A phenylalanine near the C-terminus of the target, an ArpU-family phage transcriptional regulator from Aerococcus christensenii, offered an aromatic ring in a site made of loops and neighbouring helices. The binder was a nanobody, numbered here sequentially along its chain. All structures and outcomes below were computed from a structural model and, though plausible, have not been verified by experiment.

Target sequence: MLDLINEKQTIASVTAFLKEYATIKRLSGIIGKVTTDYSFLPSSVPSSSDGPMFRILERREKAQNQVKAIHEAFELLSEEGKELLRLKFTIEPKMTDENIAYRLGVSSASYYRLLKKYKIQFAEAYKGGELLVFKE

Starting nanobody: EVQLVESGGGLVQPGGSLRLSCAASGFTFKNYLMSWVRQAPGKGLEWVSYIAGYGTKTNYADSVKGRFTISRDNSKNTLYLQMNSLRAEDTASYYCARISVSRNTFDVWGQGTLVTVSS

Modelled complex:
């Protein structure tokens, strides 16, 4: 009875999300280079939640929250799961799957089995299951 | 200690409503999918509903769709089941359960709360 998730779709959901890690991390760290030029604004223009500075800060805050949630999810995995996903998705330059398997001391077949397992565990851990795709 | 405690059960007439609560403690509530499961007298367990940790995804058994609403308040560590348009067949003990997707099981259970739907 407890067969709640579509594993293929969940793995795809996690993969698509974590491939964006570098972008999310970069957005979370936007500082110092954002130029707000108030000389273009009339002195009487009221502050607005739709202003360019508000949108930049909103994007940064969203990205900061996402990075925090990714880290929290990694901490819920075993040390092997955390390290495998870190090597696959969060480091630059990117490593090949073969080199990751070698570094972890596992066969290629074991590596792909573990990668699938840890992606599903990440989907469960990230924001209480937000990346899980449920069967209809 | 990880603990789930249900409340809100009782006797209600057909067509009536009840709201069940489940107080959670001893774990980070928002990180877990939660479920309601029921057991009618003399019968096996029947899954009723689940809700994802941030409340953004829910699902229901066909027998309760449109009548029951699962919700959660993560600030109060509490799971809810709003039951409307109750029928005699909804008579059961209702259990709050924590889901472990990786173990494909309910890994923490409450003691249950009895709902009786009767004239």
């Amino acid at each position: 009875m407890l067969d709640l998730i579509n594993e293929k779709q969940t793995i795809a959901s996690v993969t698509a999300f974590l491939k964006e890690y570098a972008t999310i991390k970069r957005l979370s760290g936007i500082i110092g280079k954002v130029t707000t030029d108030y000389s273009f604004l009339p002195s009487s223009v009221p502050s607005s939640s739709d202003g360019p500075m508000f949108r930049i800060l909103e994007r940064r805050e969203k990205a900061q929250n996402q990075v925090k949630a990714i880290h929290e999810a990694f901490e819920l995995l075993s040390e092997e799961g955390k390290e495998l996903l870190r090597l696959k998705f969060t480091i630059e330059p990117k490593m090949t799957d073969e080199n990751i398997a070698y570094r972890l001391g596992v066969s290629s077949a074991s590596y792909y089995r573990l990668l699938k397992k840890y992606k599903i565990q990440f989907a469960e851990a990230y924001k209480g299951g937000e990346l899980l795709v449920f069967k209809e | 200690e990880v603990q789930l405690v249900e409340s809100g059960g009782g006797l209600v007439q057909p067509g009536g409503s009840l709201r069940l609560s489940c107080a959670a403690s001893g774990f980070t509530f928002k990180n877990y999918l939660m479920s309601w499961v029921r057991q009618a007298p003399g019968k096996g367990l029947e899954w009723v509903s689940y809700i994802a940790g941030y409340g953004t995804k829910t699902n229901y058994a066909d027998s309760v769709k449109g009548r029951f609403t699962i919700s959660r308040d993560n600030s109060k560590n509490t799971l809810y089941l709003q039951m409307n348009s109750l029928r005699a067949e909804d008579t059961a003990s209702y259990y709050c359960a924590r889901i472990s997707v990786s173990r494909n099981t309910f890994d923490v259970w409450g003691q249950g709360t009895l709902v009786t739907v009767s004239s």

In the starting model, nanobody CDR1 and CDR2 met target residues K127, G128, L132 and F134, while CDR3 reached L2, I5, E124 and L132. Each variant was made from, and compared with, the best design so far, called the parent. All mutations were in the nanobody.

The first variant, L33->Y, replaced a CDR1 leucine that lay against target L132 and F134. It was predicted to be harmful, and the starting design remained the parent. No reliable binding mode emerged, perhaps because the larger, more polar side chain fitted poorly between these hydrophobic residues.

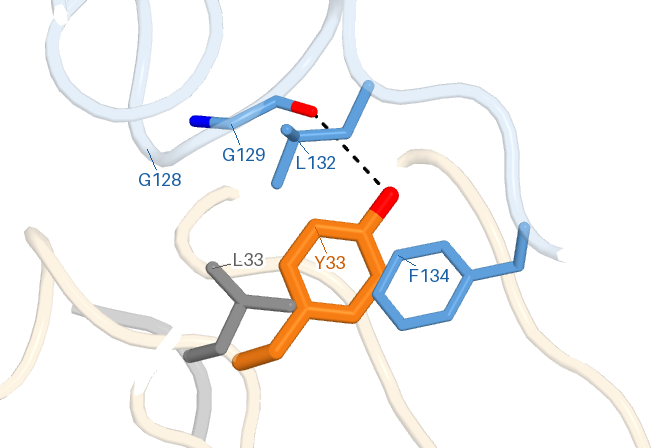
L33->Y beside target L132 and F134, with the old side chain in gray, the new one in orange and target residues in blue. In every panel, a dashed line is a polar contact in that particular model; the description keeps to bonds found in a majority of the models.

In CDR2, Y50->E exchanged a ring that rested on target F134 for a carboxylate. This mutation was predicted to be harmful and was dropped. The model could not place the variant with confidence; a charged group was probably a poor partner for the phenylalanine.

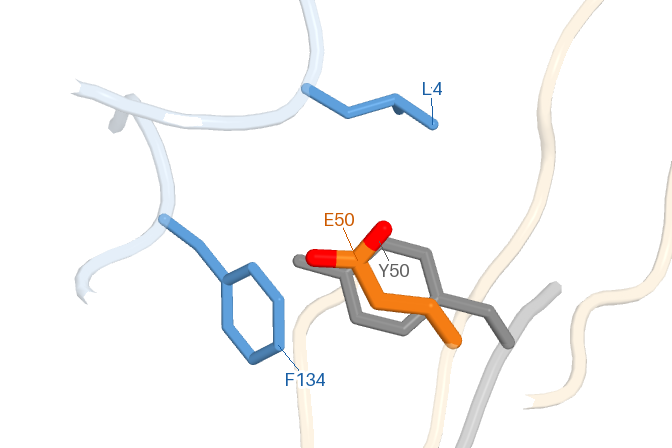
Y50->E with target L4 and F134.

A52->I in CDR2 was combined with T105->H in CDR3, at positions that only grazed target G128 and L2, respectively. Together they were predicted to be very helpful, and the variant became the parent. I52 reached target E130 and F134, whereas H105 remained peripheral. Elsewhere, nanobody N31 met target L76, S102 hydrogen-bonded to target E124, and N104 paired backbones with target L2. Extra packing at position 52 was a plausible cause, although this variant could not separate the two mutations.

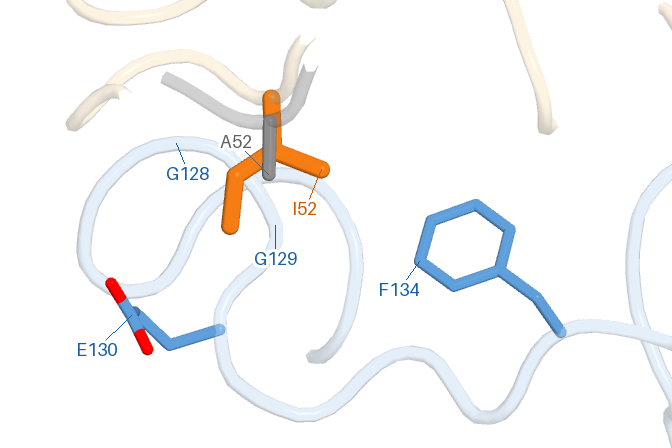
A52->I with target G128, E130 and F134.

The next variant paired Y50->D with Y54->F in CDR2. In the parent, Y50 contacted target L4 and F134, and Y54 leaned on target K127. The combination was predicted to be very harmful and was discarded. It yielded no trustworthy complex. The aspartate was suspect, given the result with glutamate, but a contribution from F54 could not be excluded.

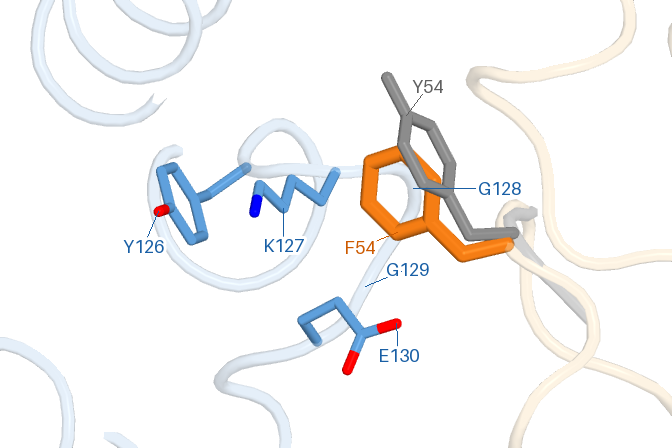
Y54->F, laid onto the parent's pose, with target Y126, K127 and G128.

Y50->F removed only the hydroxyl from the ring facing target L4 and F134. The change was predicted to be harmless but brought no clear gain, so the parent kept Y50. F50 preserved both contacts, although nanobody N31 left target L76 and N104 lost its hydrogen bond to the target D3 backbone. The ring, rather than its hydroxyl, appeared to be what mattered.

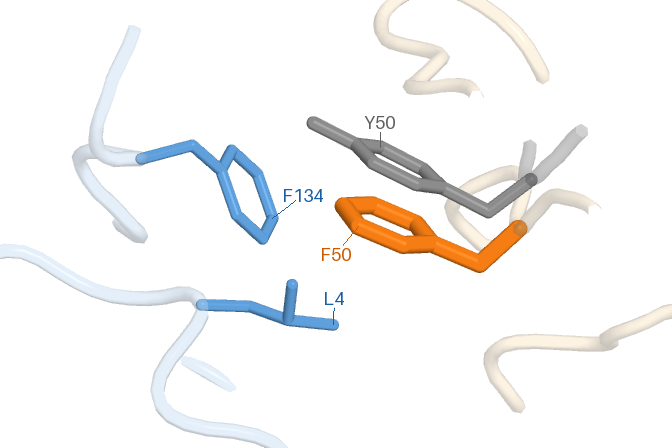
Y50->F with target L4 and F134.

Two CDR3 mutations, V101->R and H105->L, were tested together. V101 nestled among target I5, E124 and L132 and hydrogen-bonded to E124 through its backbone, while H105 just brushed target L2. Predicted to be very harmful, the pair was rejected. No dependable pose was found. A long, charged arginine may have overfilled the valine's niche, though its effect was not isolated.

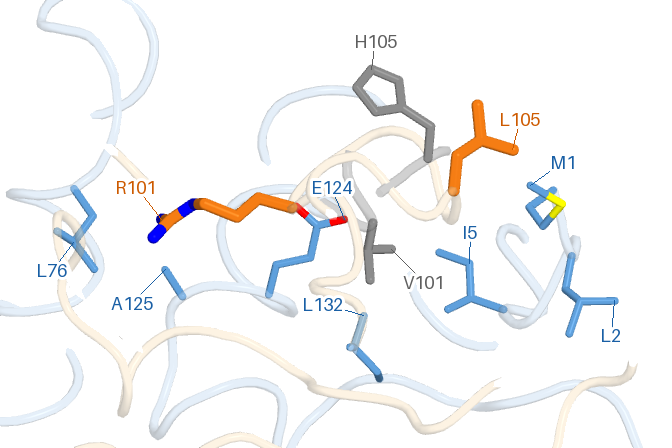
V101->R and H105->L with target L2, I5, E124 and L132.

S100->A deleted a hydroxyl from a CDR3 residue in marginal contact with target L2 and E124. This was predicted to be very harmful, and serine was retained. A100 still skimmed E124, but nanobody N104 lost its backbone pairing with target L2. The serine's own contacts did not explain so large an effect; it may have supported the shape of the loop.

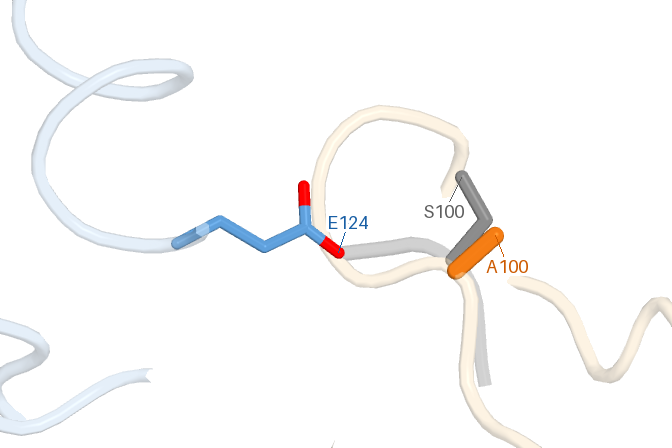
S100->A with target E124.

I52->T, at the residue lying against target E130 and F134, was made together with H105->T, at the residue near target L2. The variant was predicted to be harmless, roughly matching the parent without replacing it. T52 kept the F134 contact but not that with E130, T105 stayed marginal, and nanobody K57 gained contact with F134. Because this variant differed from the start only at position 52, the earlier gain probably came from a branched side chain reaching F134, with histidine dispensable.

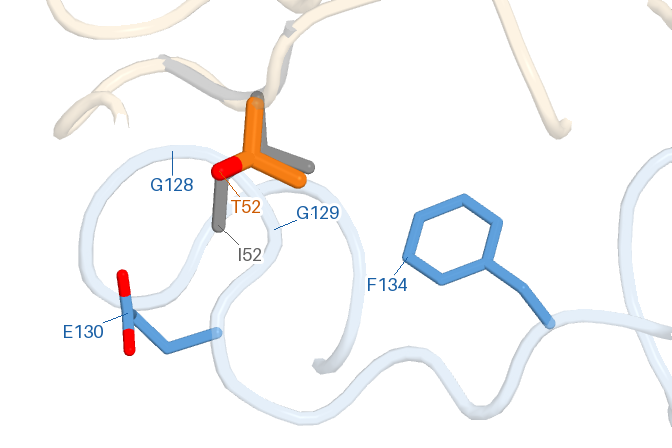
I52->T with target E130 and F134.

In CDR2, T56->A altered a threonine that hydrogen-bonded to target E130. The prediction was that this would be harmful, and the parent stood. Alanine made only glancing contact with E130, so the cost likely reflected a hydrogen bond lost with nothing to replace it.

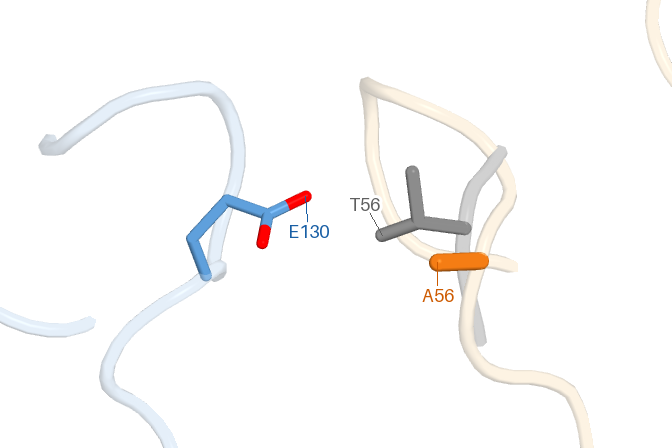
T56->A with target E130.

L33->K put a lysine in place of the leucine adjoining target L132 and F134. It was predicted to be very harmful and was not kept. As with tyrosine, the model found no convincing complex, suggesting that this hydrophobic spot favored a compact, nonpolar side chain.

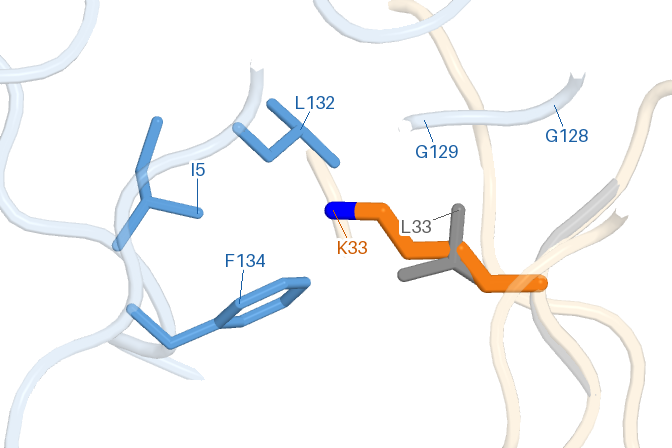
L33->K, laid onto the parent's pose, with target I5, L132 and F134.

V101->L added one carbon to the side chain held among target I5, E124 and L132. The mutation was predicted to be very harmful, so valine stayed. The variant could not be docked reliably. Since leucine is also hydrophobic, size or branching was the likely problem, consistent with the arginine-containing variant.

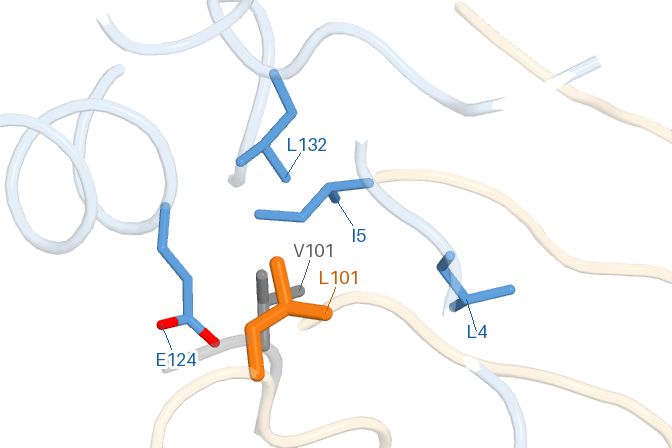
V101->L with target L4, I5, E124 and L132.

With Y50->K, a flexible cation replaced the ring against target L4 and F134. This substitution was predicted to be very harmful and was set aside. K50 still touched both residues, but the hydrogen bonds from nanobody S102 to target E124 and between the N104 and target L2 backbones disappeared. Across the variants at position 50, the patch seemed to prefer an aromatic ring to a charge of either sign.

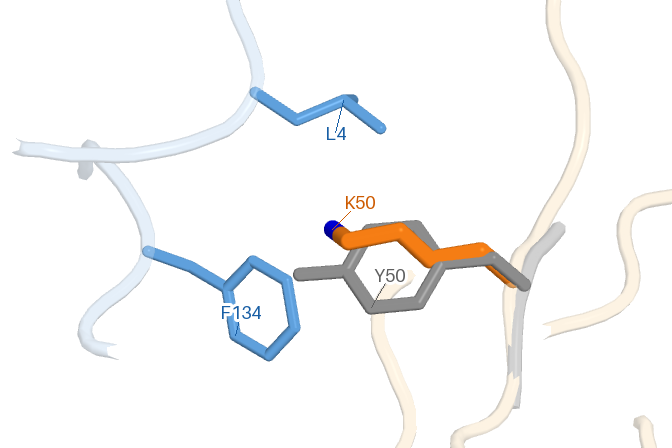
Y50->K with target L4 and F134.

N104->K changed a CDR3 asparagine that lay along target M1 and L2 and hydrogen-bonded to the backbone of L2 and D3. It was predicted to be helpful, and this variant became the parent. K104 formed a salt bridge with target E7. The longer side chain presumably paid off by bringing its charge to an acidic partner that asparagine had not reached.

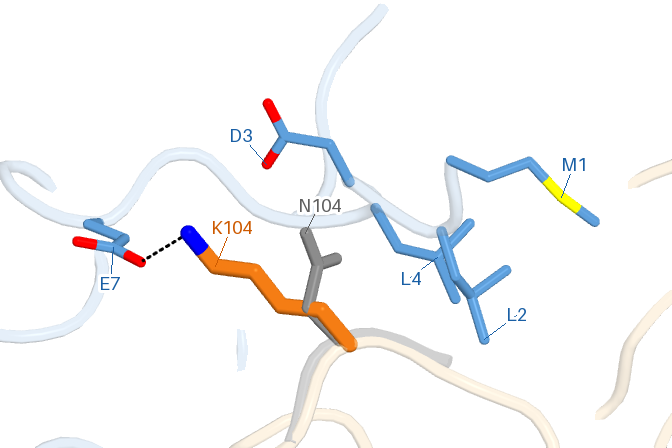
N104->K with target M1, L2, D3 and E7.

Also in CDR3, I99->N made polar a residue that sat against target L2 and L4. The variant was predicted to be very harmful and went no further. N99 only grazed target L4 and E124, and nanobody L33 lost contact with target L132. An amide was probably unable to replace the hydrophobic packing against the N-terminal leucines.

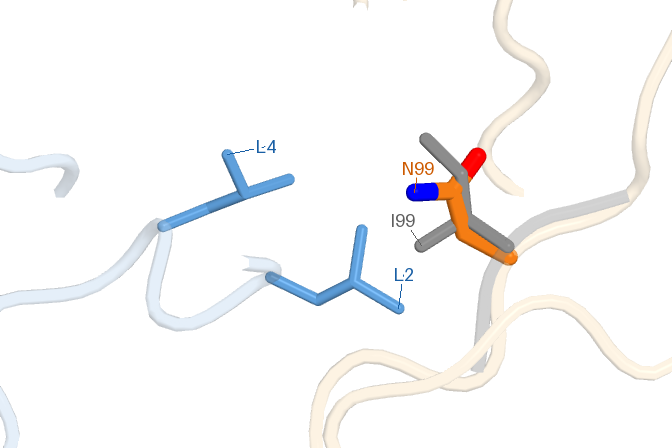
I99->N with target L2 and L4.

G53->Q in CDR2 was combined with H105->M. The glycine paired backbones with target G128, while the histidine scarcely reached target L2. This pair was predicted to be very harmful, leaving the parent unchanged. Q53 hydrogen-bonded to the target E124 backbone, both it and nanobody Y54 touched target G128, and M105 stayed peripheral. However, the backbone pairing was gone, nanobody L33 lost target L132, and I52 and T56 lost target E130. A side chain at position 53 may have displaced CDR2, though the mutations were not tested separately.

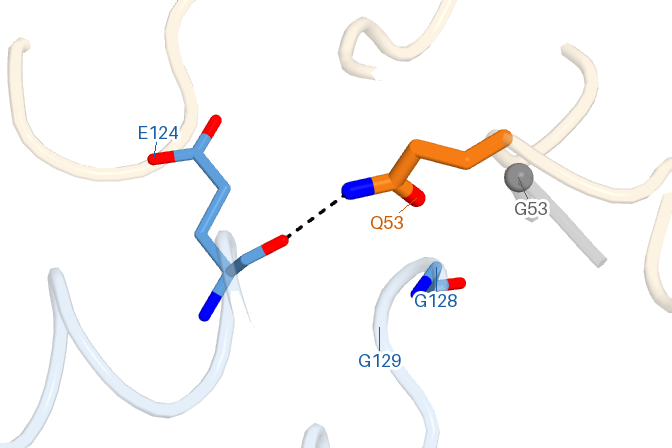
G53->Q with target E124, G128 and G129.

Y54->V shortened the CDR2 side chain resting on target K127. The mutation was predicted to be helpful and was carried forward. V54 kept that contact and added a backbone-to-backbone hydrogen bond with K127. In CDR1, K30 formed a salt bridge with target E72, and N31 hydrogen-bonded to the target A125 backbone. Nanobody I52, T56 and K57 gave up contacts with target E130. The smaller residue may have let the loops settle differently, trading E130 for more favorable partners.

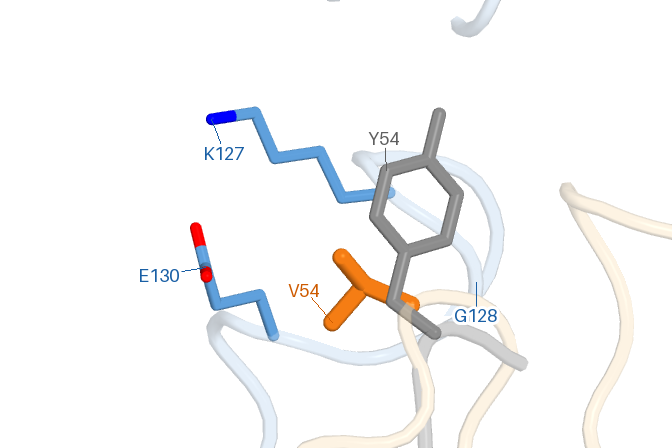
Y54->V with target K127, G128 and E130.

This variant was the best design overall, carrying A52->I, Y54->V, N104->K and T105->H. Its interface was modelled with confidence, and it was predicted to be far better than the start.

Final nanobody: EVQLVESGGGLVQPGGSLRLSCAASGFTFKNYLMSWVRQAPGKGLEWVSYIIGVGTKTNYADSVKGRFTISRDNSKNTLYLQMNSLRAEDTASYYCARISVSRKHFDVWGQGTLVTVSS

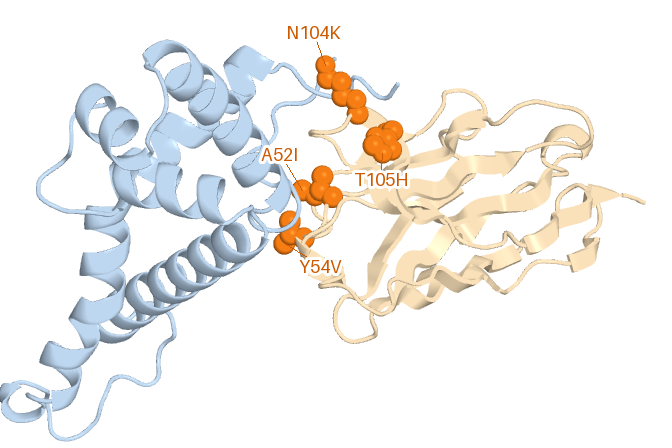
The final complex, with the target in pale blue, the nanobody in pale orange and side chains that differ from the start as orange spheres.

Overall, the predictions favored close-fitting hydrophobic cover of target L2, L4, I5, L132 and F134. On the nanobody, this meant leucine at 33, an aromatic ring at 50, isoleucine or threonine at 52, isoleucine at 99 and valine at 101. Around that core, they favored G53 and V54 pairing with the backbone of target G128 and K127, the retention of S100, hydrogen bonds from V101 and S102 to target E124, and lysines at 104 and 30 facing target E7 and E72. Position 105 contributed little contact, and bonding to target E130 appeared expendable when other interactions replaced it. The predictions argued against charge at 33 or 50, a polar residue at 99, extra bulk at 33 or 101 and, less certainly, a side chain at 53.